# Mutations in a minibinder against an HxlR-type domain

The target is an HTH hxlR-type domain-containing protein from Mycolicibacterium madagascariense.

Target sequence: MEVALELIGTRSAMTLLREAFLGARRFDDLVARAGLSSMTASVRLKEFVAAGLMYKRPYQASYGTRCEYVLTDLGHACQPVVRALMQFGMEVEHSERVALDRSADAAS

Starting binder sequence: MNKLKDYEEEAAELALESFKDADMDDDEIDEIFSKFLKKHKGLSKKIKKALNKLKKAIKKLFRIKRLLKKLKSQ

Here is the predicted structure of the unmutated complex.
Amino acid sequence: MEVALELIGTRSAMTLLREAFLGARRFDDLVARAGLSSMTASVRLKEFVAAGLMYKRPYQASYGTRCEYVLTDLGHACQPVVRALMQFGMEVEHSERVALDRSADAAS
Amino acid sequence: MNKLKDYEEEAAELALESFKDADMDDDEIDEIFSKFLKKHKGLSKKIKKALNKLKKAIKKLFRIKRLLKKLKSQ
Repeated sequence: MEVALELIGTRSAMTLLREAFLGARRFDDLVARAGLSSMTASVRLKEFVAAGLMYKRPYQASYGTRCEYVLTDLGHACQPVVRALMQFGMEVEHSERVALDRSADAAS
Repeated sequence: MNKLKDYEEEAAELALESFKDADMDDDEIDEIFSKFLKKHKGLSKKIKKALNKLKKAIKKLFRIKRLLKKLKSQ
């Protein structure tokens, strides 16, 4: 189970949580807004449920029962951590771009 | 360099572990981040500042987890 997190990377997990904080609940909406494959999204969402960040809630669609993913109180409490991690990632990428520009003979 | 930096992935793993069923006090969290900085020398001021914001956010999450647990046990 933990191997799938390492193989796909944790960026997909944070992107899914970000979209959930923005109101996405249905699987199809989460997949589309996060820009992930259905398999990657399914693995991450199962892990969020197992960790107590979300729970699945059945709802009646036109043709059968579907489920949506609802943030728990703990899930909402993770939002500042997700935001800080995304800001850290942006600073890392900015620093990497500056370093590459210097190495690639680009003058300032 | 098409892959994430090792320390970027490591920071993301720390965040994910904080979402799991764990209980850490501030001193333990401080030690984890001190080890992170010792392992990854040469980080820019901006990266270190962002990492410190992540540390503070994780500390706050553990405080909230303790509050939620206390409310459930009452």

All structures and effects described here are computed predictions, and none has been checked by experiment.

## Contacts along binder helices 1 and 3

The first mutant changes binder Ser18 to Thr and Leu61 to Lys. Ser18 grazes target Val81, while Leu61 rests against target Ala77, Cys78 and Val81. With these mutations, the target is predicted to be engaged far worse than by the starting binder, which remains the working design. No reliable pose emerges. A charge on that nonpolar patch is a likely cause, though the mutations are not separated.

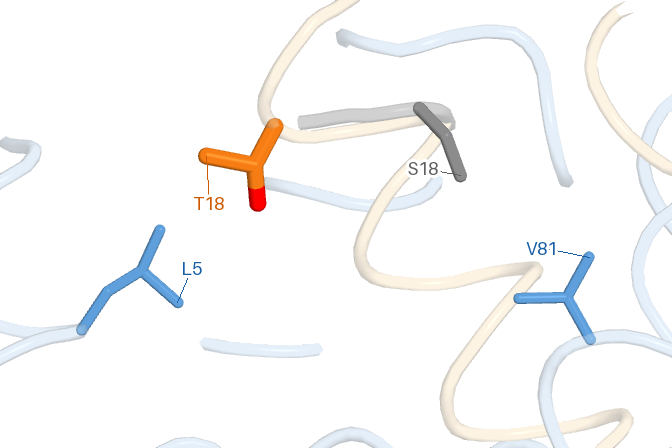
Binder Ser18 to Thr, overlaid on the earlier pose near target Leu5 and Val81, with the old side chain gray, the new one orange and target residues blue. Only one of the repeated predictions is pictured each time, with dashes for its possible hydrogen bonds; a bond that most other predictions lack is treated as absent in the text.

The binder is next changed by Ile47 to Trp and Ile58 to Trp. Ile47 lies against target Phe88, Glu91, Val92 and Ser95, and Ile58 against target Val81. A severe impairment of binding is predicted, and the complex cannot be placed with confidence. The large indole rings may not fit where isoleucine sits.

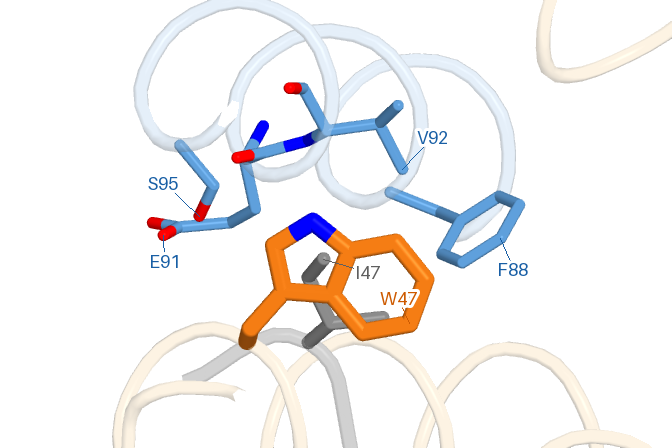
Binder Ile47 to Trp, with target Phe88, Glu91, Val92 and Ser95.

Another mutant combines Glu8 to Phe, Ser18 to Gly and Ile47 to Glu. Binder Glu8 touches target Val92 near the like-charged Glu93, and the other two have the contacts just described. The prediction is a regression from the working design. Phe8 reaches target Leu85 and Gly89, and Gly18 makes no lasting contact. Glu47 hydrogen-bonds to target Ser95 but gives up Phe88, which binder Phe36 now meets. Lost nonpolar packing and an acid beside target Glu91 may outweigh the gains.

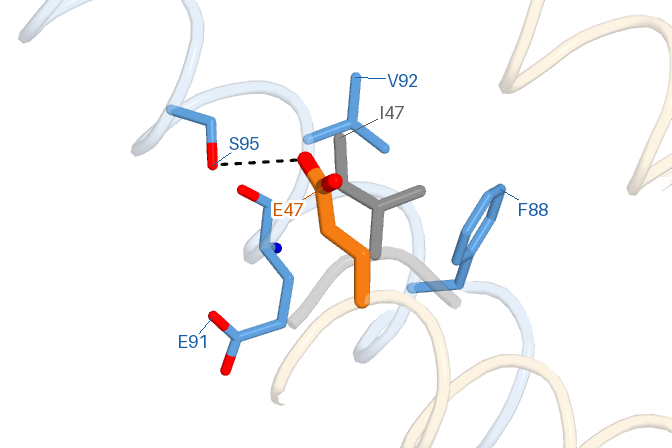
Binder Ile47 to Glu, with target Phe88, Glu91, Val92 and Ser95.

Leu16 to His, Phe36 to Gly and Ile58 to Tyr alter binder residues that respectively contact target Thr10, skim Phe88 and rest on Val81. This mutant is predicted to bind far more weakly than the working design and has no dependable pose. Removing the Phe36 ring could loosen the binder's fold, and tyrosine, like tryptophan, may crowd position 58.

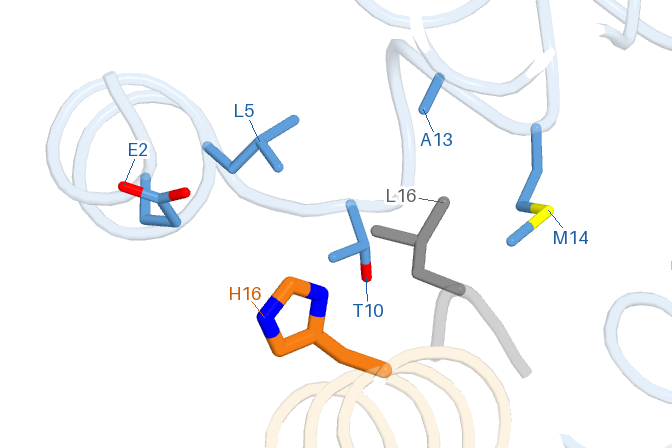
Binder Leu16 to His, overlaid on the earlier pose near target Thr10, Ala13 and Met14.

Ala11 to Ile and Ala15 to Leu enlarge two residues in binder helix 1. Ala11 sits against target Phe88, and Ala15 lightly touches target Met14, Val81 and Leu85. Predicted affinity falls relative to the working design. Ile11 adds target Leu85 and Leu15 meets target Ile8 and Val81, but the pose shifts and binder Phe19 loses target Met14. The added bulk probably pushes the helix out of its seat.

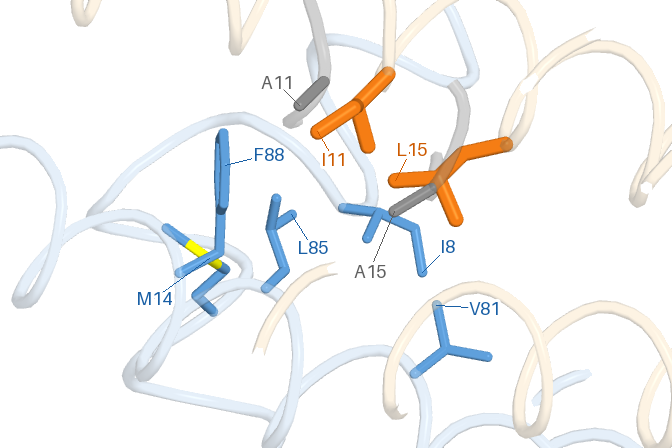
Binder Ala15 to Leu and Ala11 to Ile, with target Ile8, Met14, Val81, Leu85 and Phe88.

## The target surface from Thr10 to Pro80

The next mutant carries Tyr7 to His, Leu16 to Phe and Ala57 to Pro. Binder Tyr7 covers target Phe88 and Val92, Leu16 touches Thr10, and Ala57 meets Pro80 and Val81. The modelled engagement is far worse than that of the working design, with no trustworthy pose. Proline lacks the backbone hydrogen that a helix needs and may distort helix 3, while histidine offers less nonpolar surface than tyrosine.

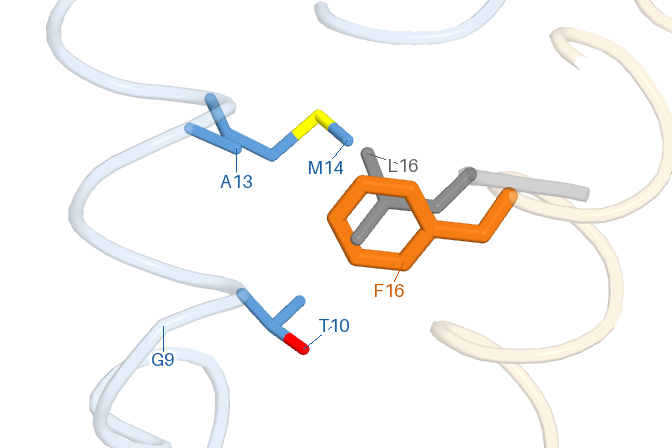
Binder Leu16 to Phe, with target Gly9, Thr10, Ala13 and Met14.

Leu16 to Phe is then paired with Lys46 to Arg. Binder Leu16 contacts target Thr10, and Lys46 only brushes target Glu91. Essentially no net effect on binding is predicted, and the working design is kept. Phe16 lies on target Ala13, while Arg46 forms a salt bridge with target Glu91 and touches His94. Phe16 thus appears tolerable, which points to His7 or Pro57 in the preceding mutant.

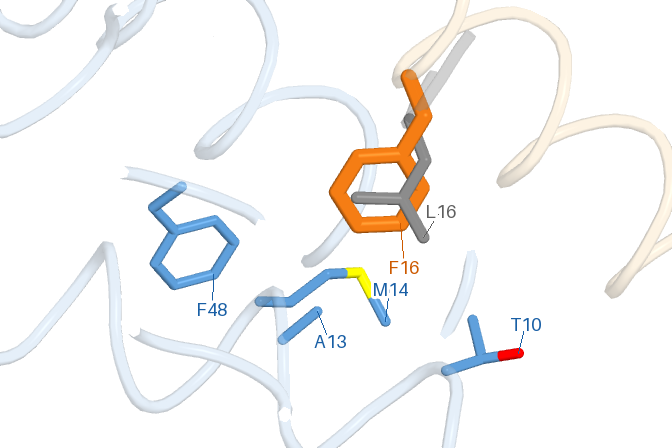
Binder Leu16 to Phe, with target Thr10, Ala13, Met14 and Phe48.

Phe19 to Ile, Lys53 to Pro and Leu68 to Val follow. Binder Phe19 nestles among target Met14, Leu17, Leu53, Cys78, Val81 and Val82. Binder Lys53 grazes target Ala84 and Gln87, and Leu68 meets Asp73 and Leu74. The computed result is a large regression, without a credible pose. Isoleucine may underfill the pocket around Phe19, but a proline in helix 3 could also account for the result.

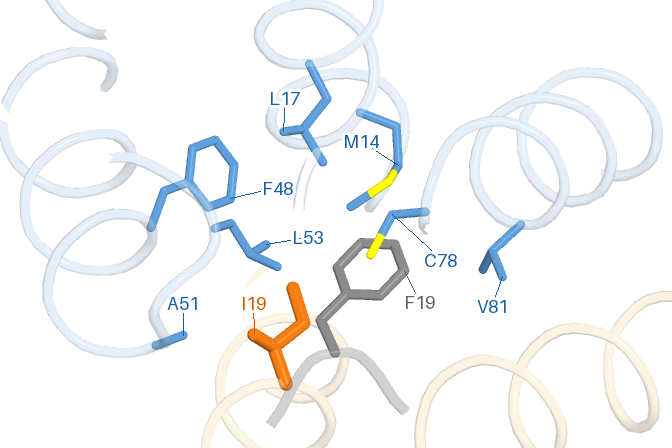
Binder Phe19 to Ile, with target Met14, Leu17, Leu53, Cys78 and Val81.

A further mutant joins Glu13 to His, Ser18 to Ile and Leu51 to Met. Binder Glu13 and Ser18 make glancing contact with target Thr10 and Val81 respectively, and Leu51 leans on target Phe88. It is expected to be a much weaker binder than the working design, and its placement is unresolved. Like the earlier threonine, Ile18 is β-branched and may suit this helical position poorly, although neither is examined alone.

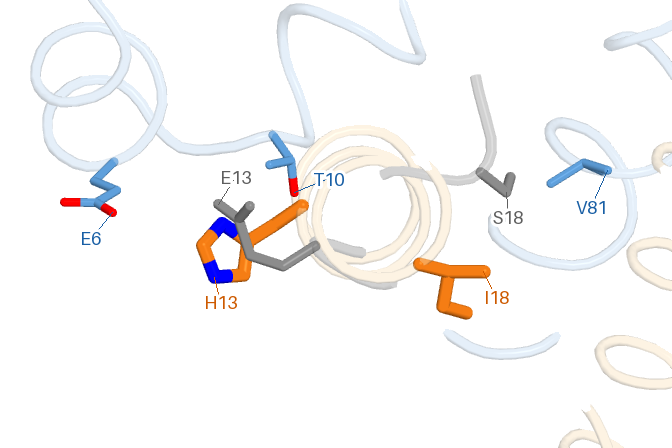
Binder Glu13 to His and Ser18 to Ile, overlaid on the earlier pose near target Glu6, Thr10 and Val81.

Glu13 to His recurs with Ser44 to Ala. Binder Glu13 skims target Thr10, and Ser44, in a loop, has no persistent target contact. Computed affinity falls below that of the working design. His13 hydrogen-bonds to target Glu6, and Ala44 stays clear of the target. These contacts do not explain the decline.

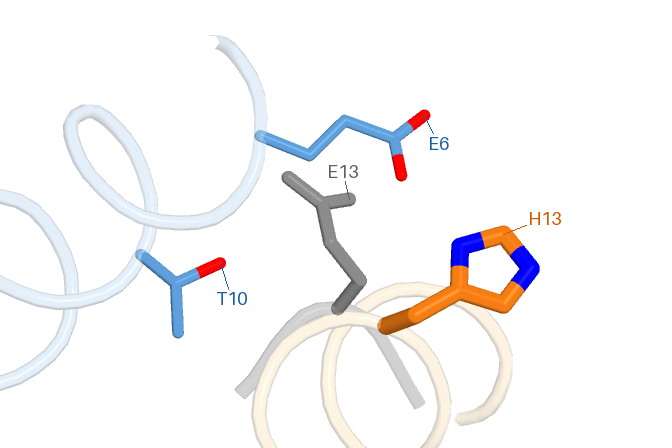
Binder Glu13 to His, with target Glu6 and Thr10.

## The target helix from Val81 to Ala99

Phe19 to Arg, Lys53 to Arg and Leu54 to Ile come next. Binder Phe19 occupies the pocket by target Met14 and Val81, Lys53 brushes target Ala84 and Gln87, and Leu54 covers Ala84 and Leu85. With these in place, the target is predicted to be engaged far less well, and no convincing pose is found. Burying arginine in a nonpolar pocket is the most plausible cost.

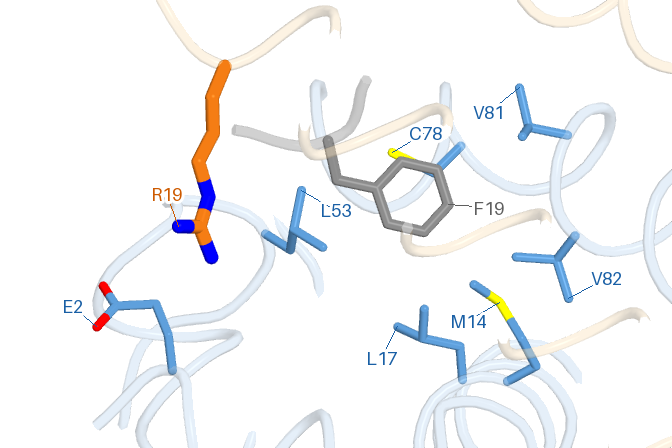
Binder Phe19 to Arg, overlaid on the earlier pose near target Met14, Leu17, Leu53, Cys78, Val81 and Val82.

The binder is then changed by Met1 to Arg, Leu54 to Asn and Ala57 to Ile. Met1 has no stable target contact, Leu54 rests on target Ala84 and Leu85, and Ala57 on target Pro80 and Val81. Binding is predicted to be heavily impaired, and the pose is uncertain. Asparagine puts a polar amide against nonpolar residues, and isoleucine may be too large for position 57.

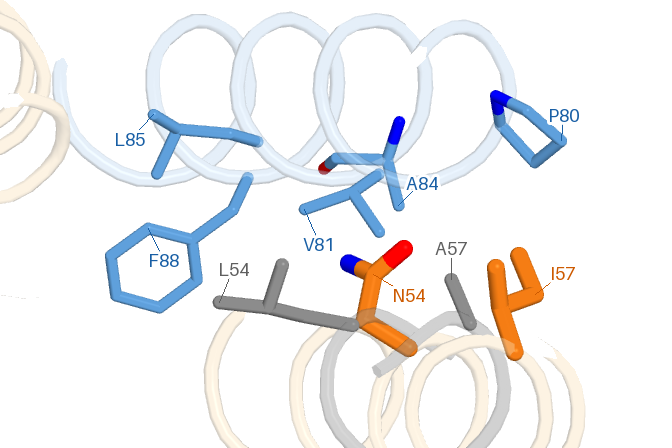
Binder Leu54 to Asn and Ala57 to Ile, overlaid on the earlier pose near target Pro80, Val81, Ala84 and Leu85.

Leu4 to Tyr, Ile47 to Leu and Lys53 to Arg form another mutant. Binder Leu4 makes no consistent target contact, Ile47 spans target Phe88 to Ser95, and Lys53 grazes target Ala84 and Gln87. The prediction is an improvement, and this mutant becomes the working design. Tyr4 lies across target Val92, Ser95, Glu96 and Ala99. Leu47 retains target Phe88, Glu91 and Val92, and Arg53 only skims Ala84. The surface newly covered by tyrosine is a likely contributor, though its effect is not isolated.

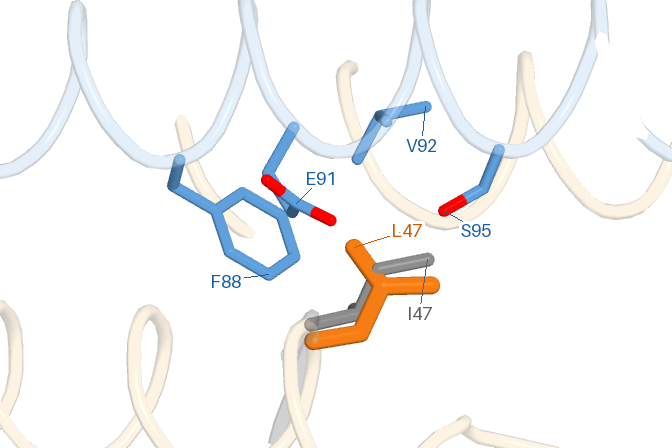
Binder Ile47 to Leu, with target Phe88, Glu91, Val92 and Ser95.

Ala12 to Glu is combined with the reversion Arg53 to Lys. Binder Ala12 touches target Thr10 and Leu85, and Arg53 brushes target Ala84. The mutant is predicted to bind about as well as the working design and is not carried forward. Glu12 keeps target Leu85 and hydrogen-bonds to the backbone of target Arg11, while binder Tyr4 loses target Ala99. Lys53 skims the target much as arginine does, suggesting that the choice between them matters little.

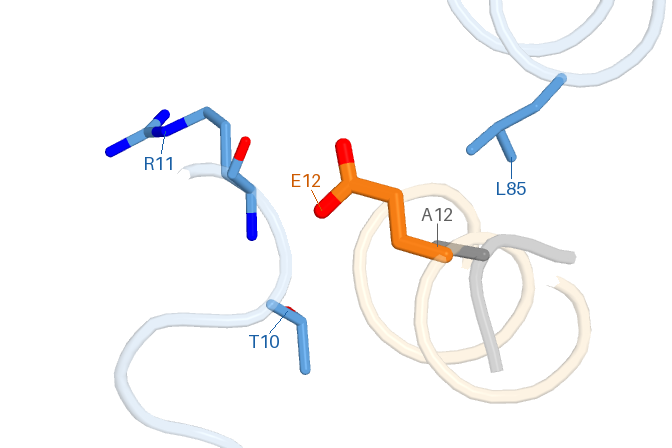
Binder Ala12 to Glu, with target Thr10, Arg11 and Leu85.

## The Leu74 patch and the face of binder helix 1

The following mutant carries Lys20 to Leu and Leu61 to Phe. Binder Lys20 has no sustained target contact, and Leu61 lies on target Ala77, Cys78 and Val81. Predicted affinity rises, and both mutations enter the working design. Phe61 keeps those partners and extends to target Leu74. Leu20 lightly touches target Glu47 and Ala51, and binder Leu16 gains target Ala13. The ring probably covers its nonpolar patch more fully, consistent with the poor showing of the Lys61 mutant, but Leu20 may share the credit.

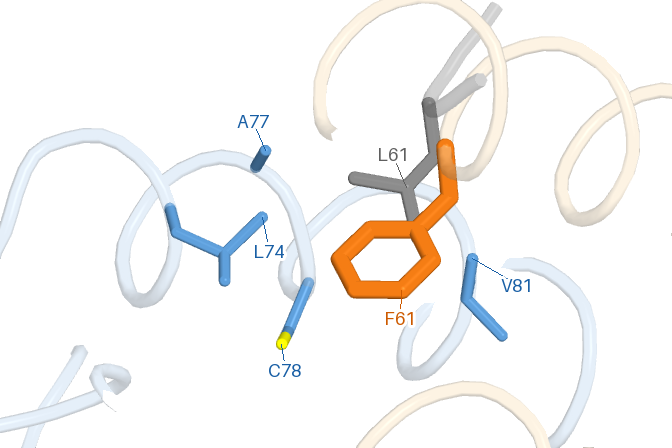
Binder Leu61 to Phe, with target Leu74, Ala77, Cys78 and Val81.

Leu16 to Arg and Leu68 to Asn replace binder leucines that contact target Thr10, Ala13 and Met14, and target Asp73 and Leu74, respectively. Predicted engagement is far worse than for the working design, with no reliable pose. Both mutations exchange nonpolar packing for groups that prefer water. At position 16, this reading fits the poor histidine mutant and the tolerated phenylalanine.

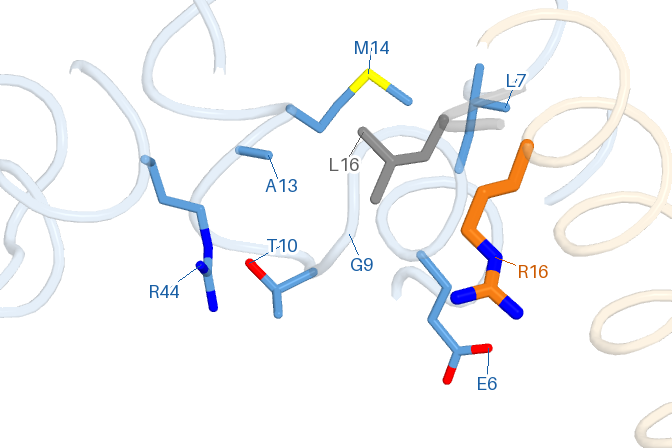
Binder Leu16 to Arg, with target Thr10, Ala13, Met14 and Arg44.

The binder is also changed by Met1 to Tyr, Ala12 to Val and Phe19 to Thr. Met1 grazes target Glu96 and Ala99, Ala12 touches target Leu85, and Phe19 fills its pocket. A large impairment of binding is predicted. Tyr1 makes no lasting contact, Val12 meets target Gly9, and Thr19 retains only target Val81. Binder Tyr7 also loses target Val92. The emptied pocket is the likeliest cause, in line with the Ile19 and Arg19 mutants.

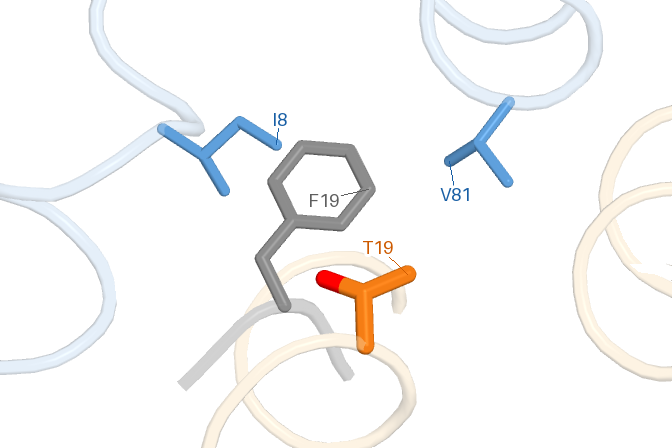
Binder Phe19 to Thr, with the earlier binder overlaid on the new pose near target Ile8 and Val81.

Glu8 to Ala is paired with Ala15 to Val. Binder Glu8 contacts target Gly89 and Val92 close to the acidic Glu93, and Ala15 skims target Met14, Val81 and Leu85. The prediction shows no appreciable change, so the working design stands. Ala8 removes the like-charge pairing but only brushes target Phe88 and Val92. Val15 sits more closely against the partners of Ala15, while binder Ile58 loses target Val81. Gains and losses may cancel.

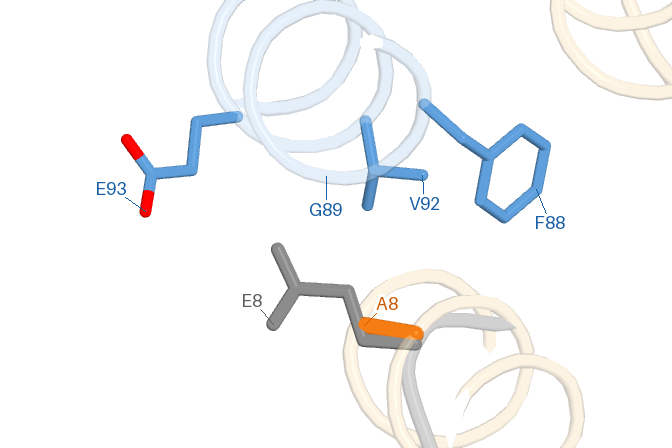
Binder Glu8 to Ala, with target Phe88, Gly89, Val92 and Glu93.

## The interface as a whole

The best design carries Leu4 to Tyr, Lys20 to Leu, Ile47 to Leu, Lys53 to Arg and Leu61 to Phe. It is predicted to bind far better than the starting binder, with a confidently modelled interface.

Final binder sequence: MNKYKDYEEEAAELALESFLDADMDDDEIDEIFSKFLKKHKGLSKKLKKALNRLKKAIKKFFRIKRLLKKLKSQ

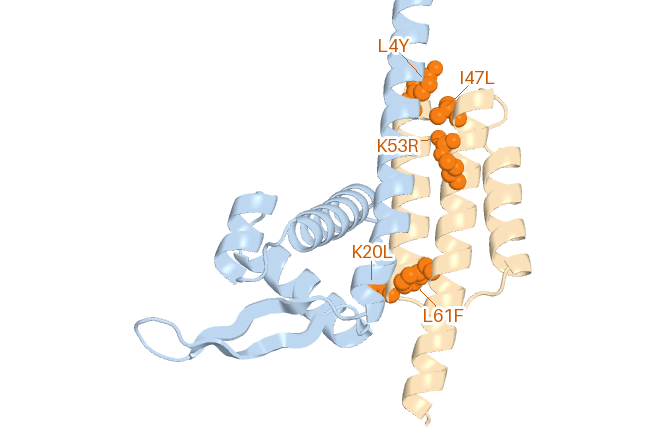
The final complex, with the target pale blue, the binder pale orange and side chains that differ from the start as orange spheres.

The predictions favor a largely nonpolar face on binder helices 1 and 3, covering the target from Leu74 to Glu96 and the pocket beside Met14. Because the mutations come in groups, preferences at single positions are inferences. Binder position 19 appears to need phenylalanine for that pocket. Phe61 suits the patch around target Leu74 and Cys78, and Tyr4 extends coverage along target Val92 to Glu96. Binder Tyr7, Leu47 and Leu51 gather around target Phe88, while Leu54, Ile58 and Leu68 supply medium-sized aliphatic contacts along the same target helix. Binder position 16 accepts leucine or phenylalanine.

Small residues are favored at binder positions 11, 15 and 57, with valine tolerated at 15. The predictions argue against charged or polar replacements at 16, 19, 47, 54 and 61, large rings at 47 and 58, and proline within helix 3. Mutants that add a hydrogen bond or salt bridge at the rim show no predicted gain, so well-fitted nonpolar packing appears to matter most for this target.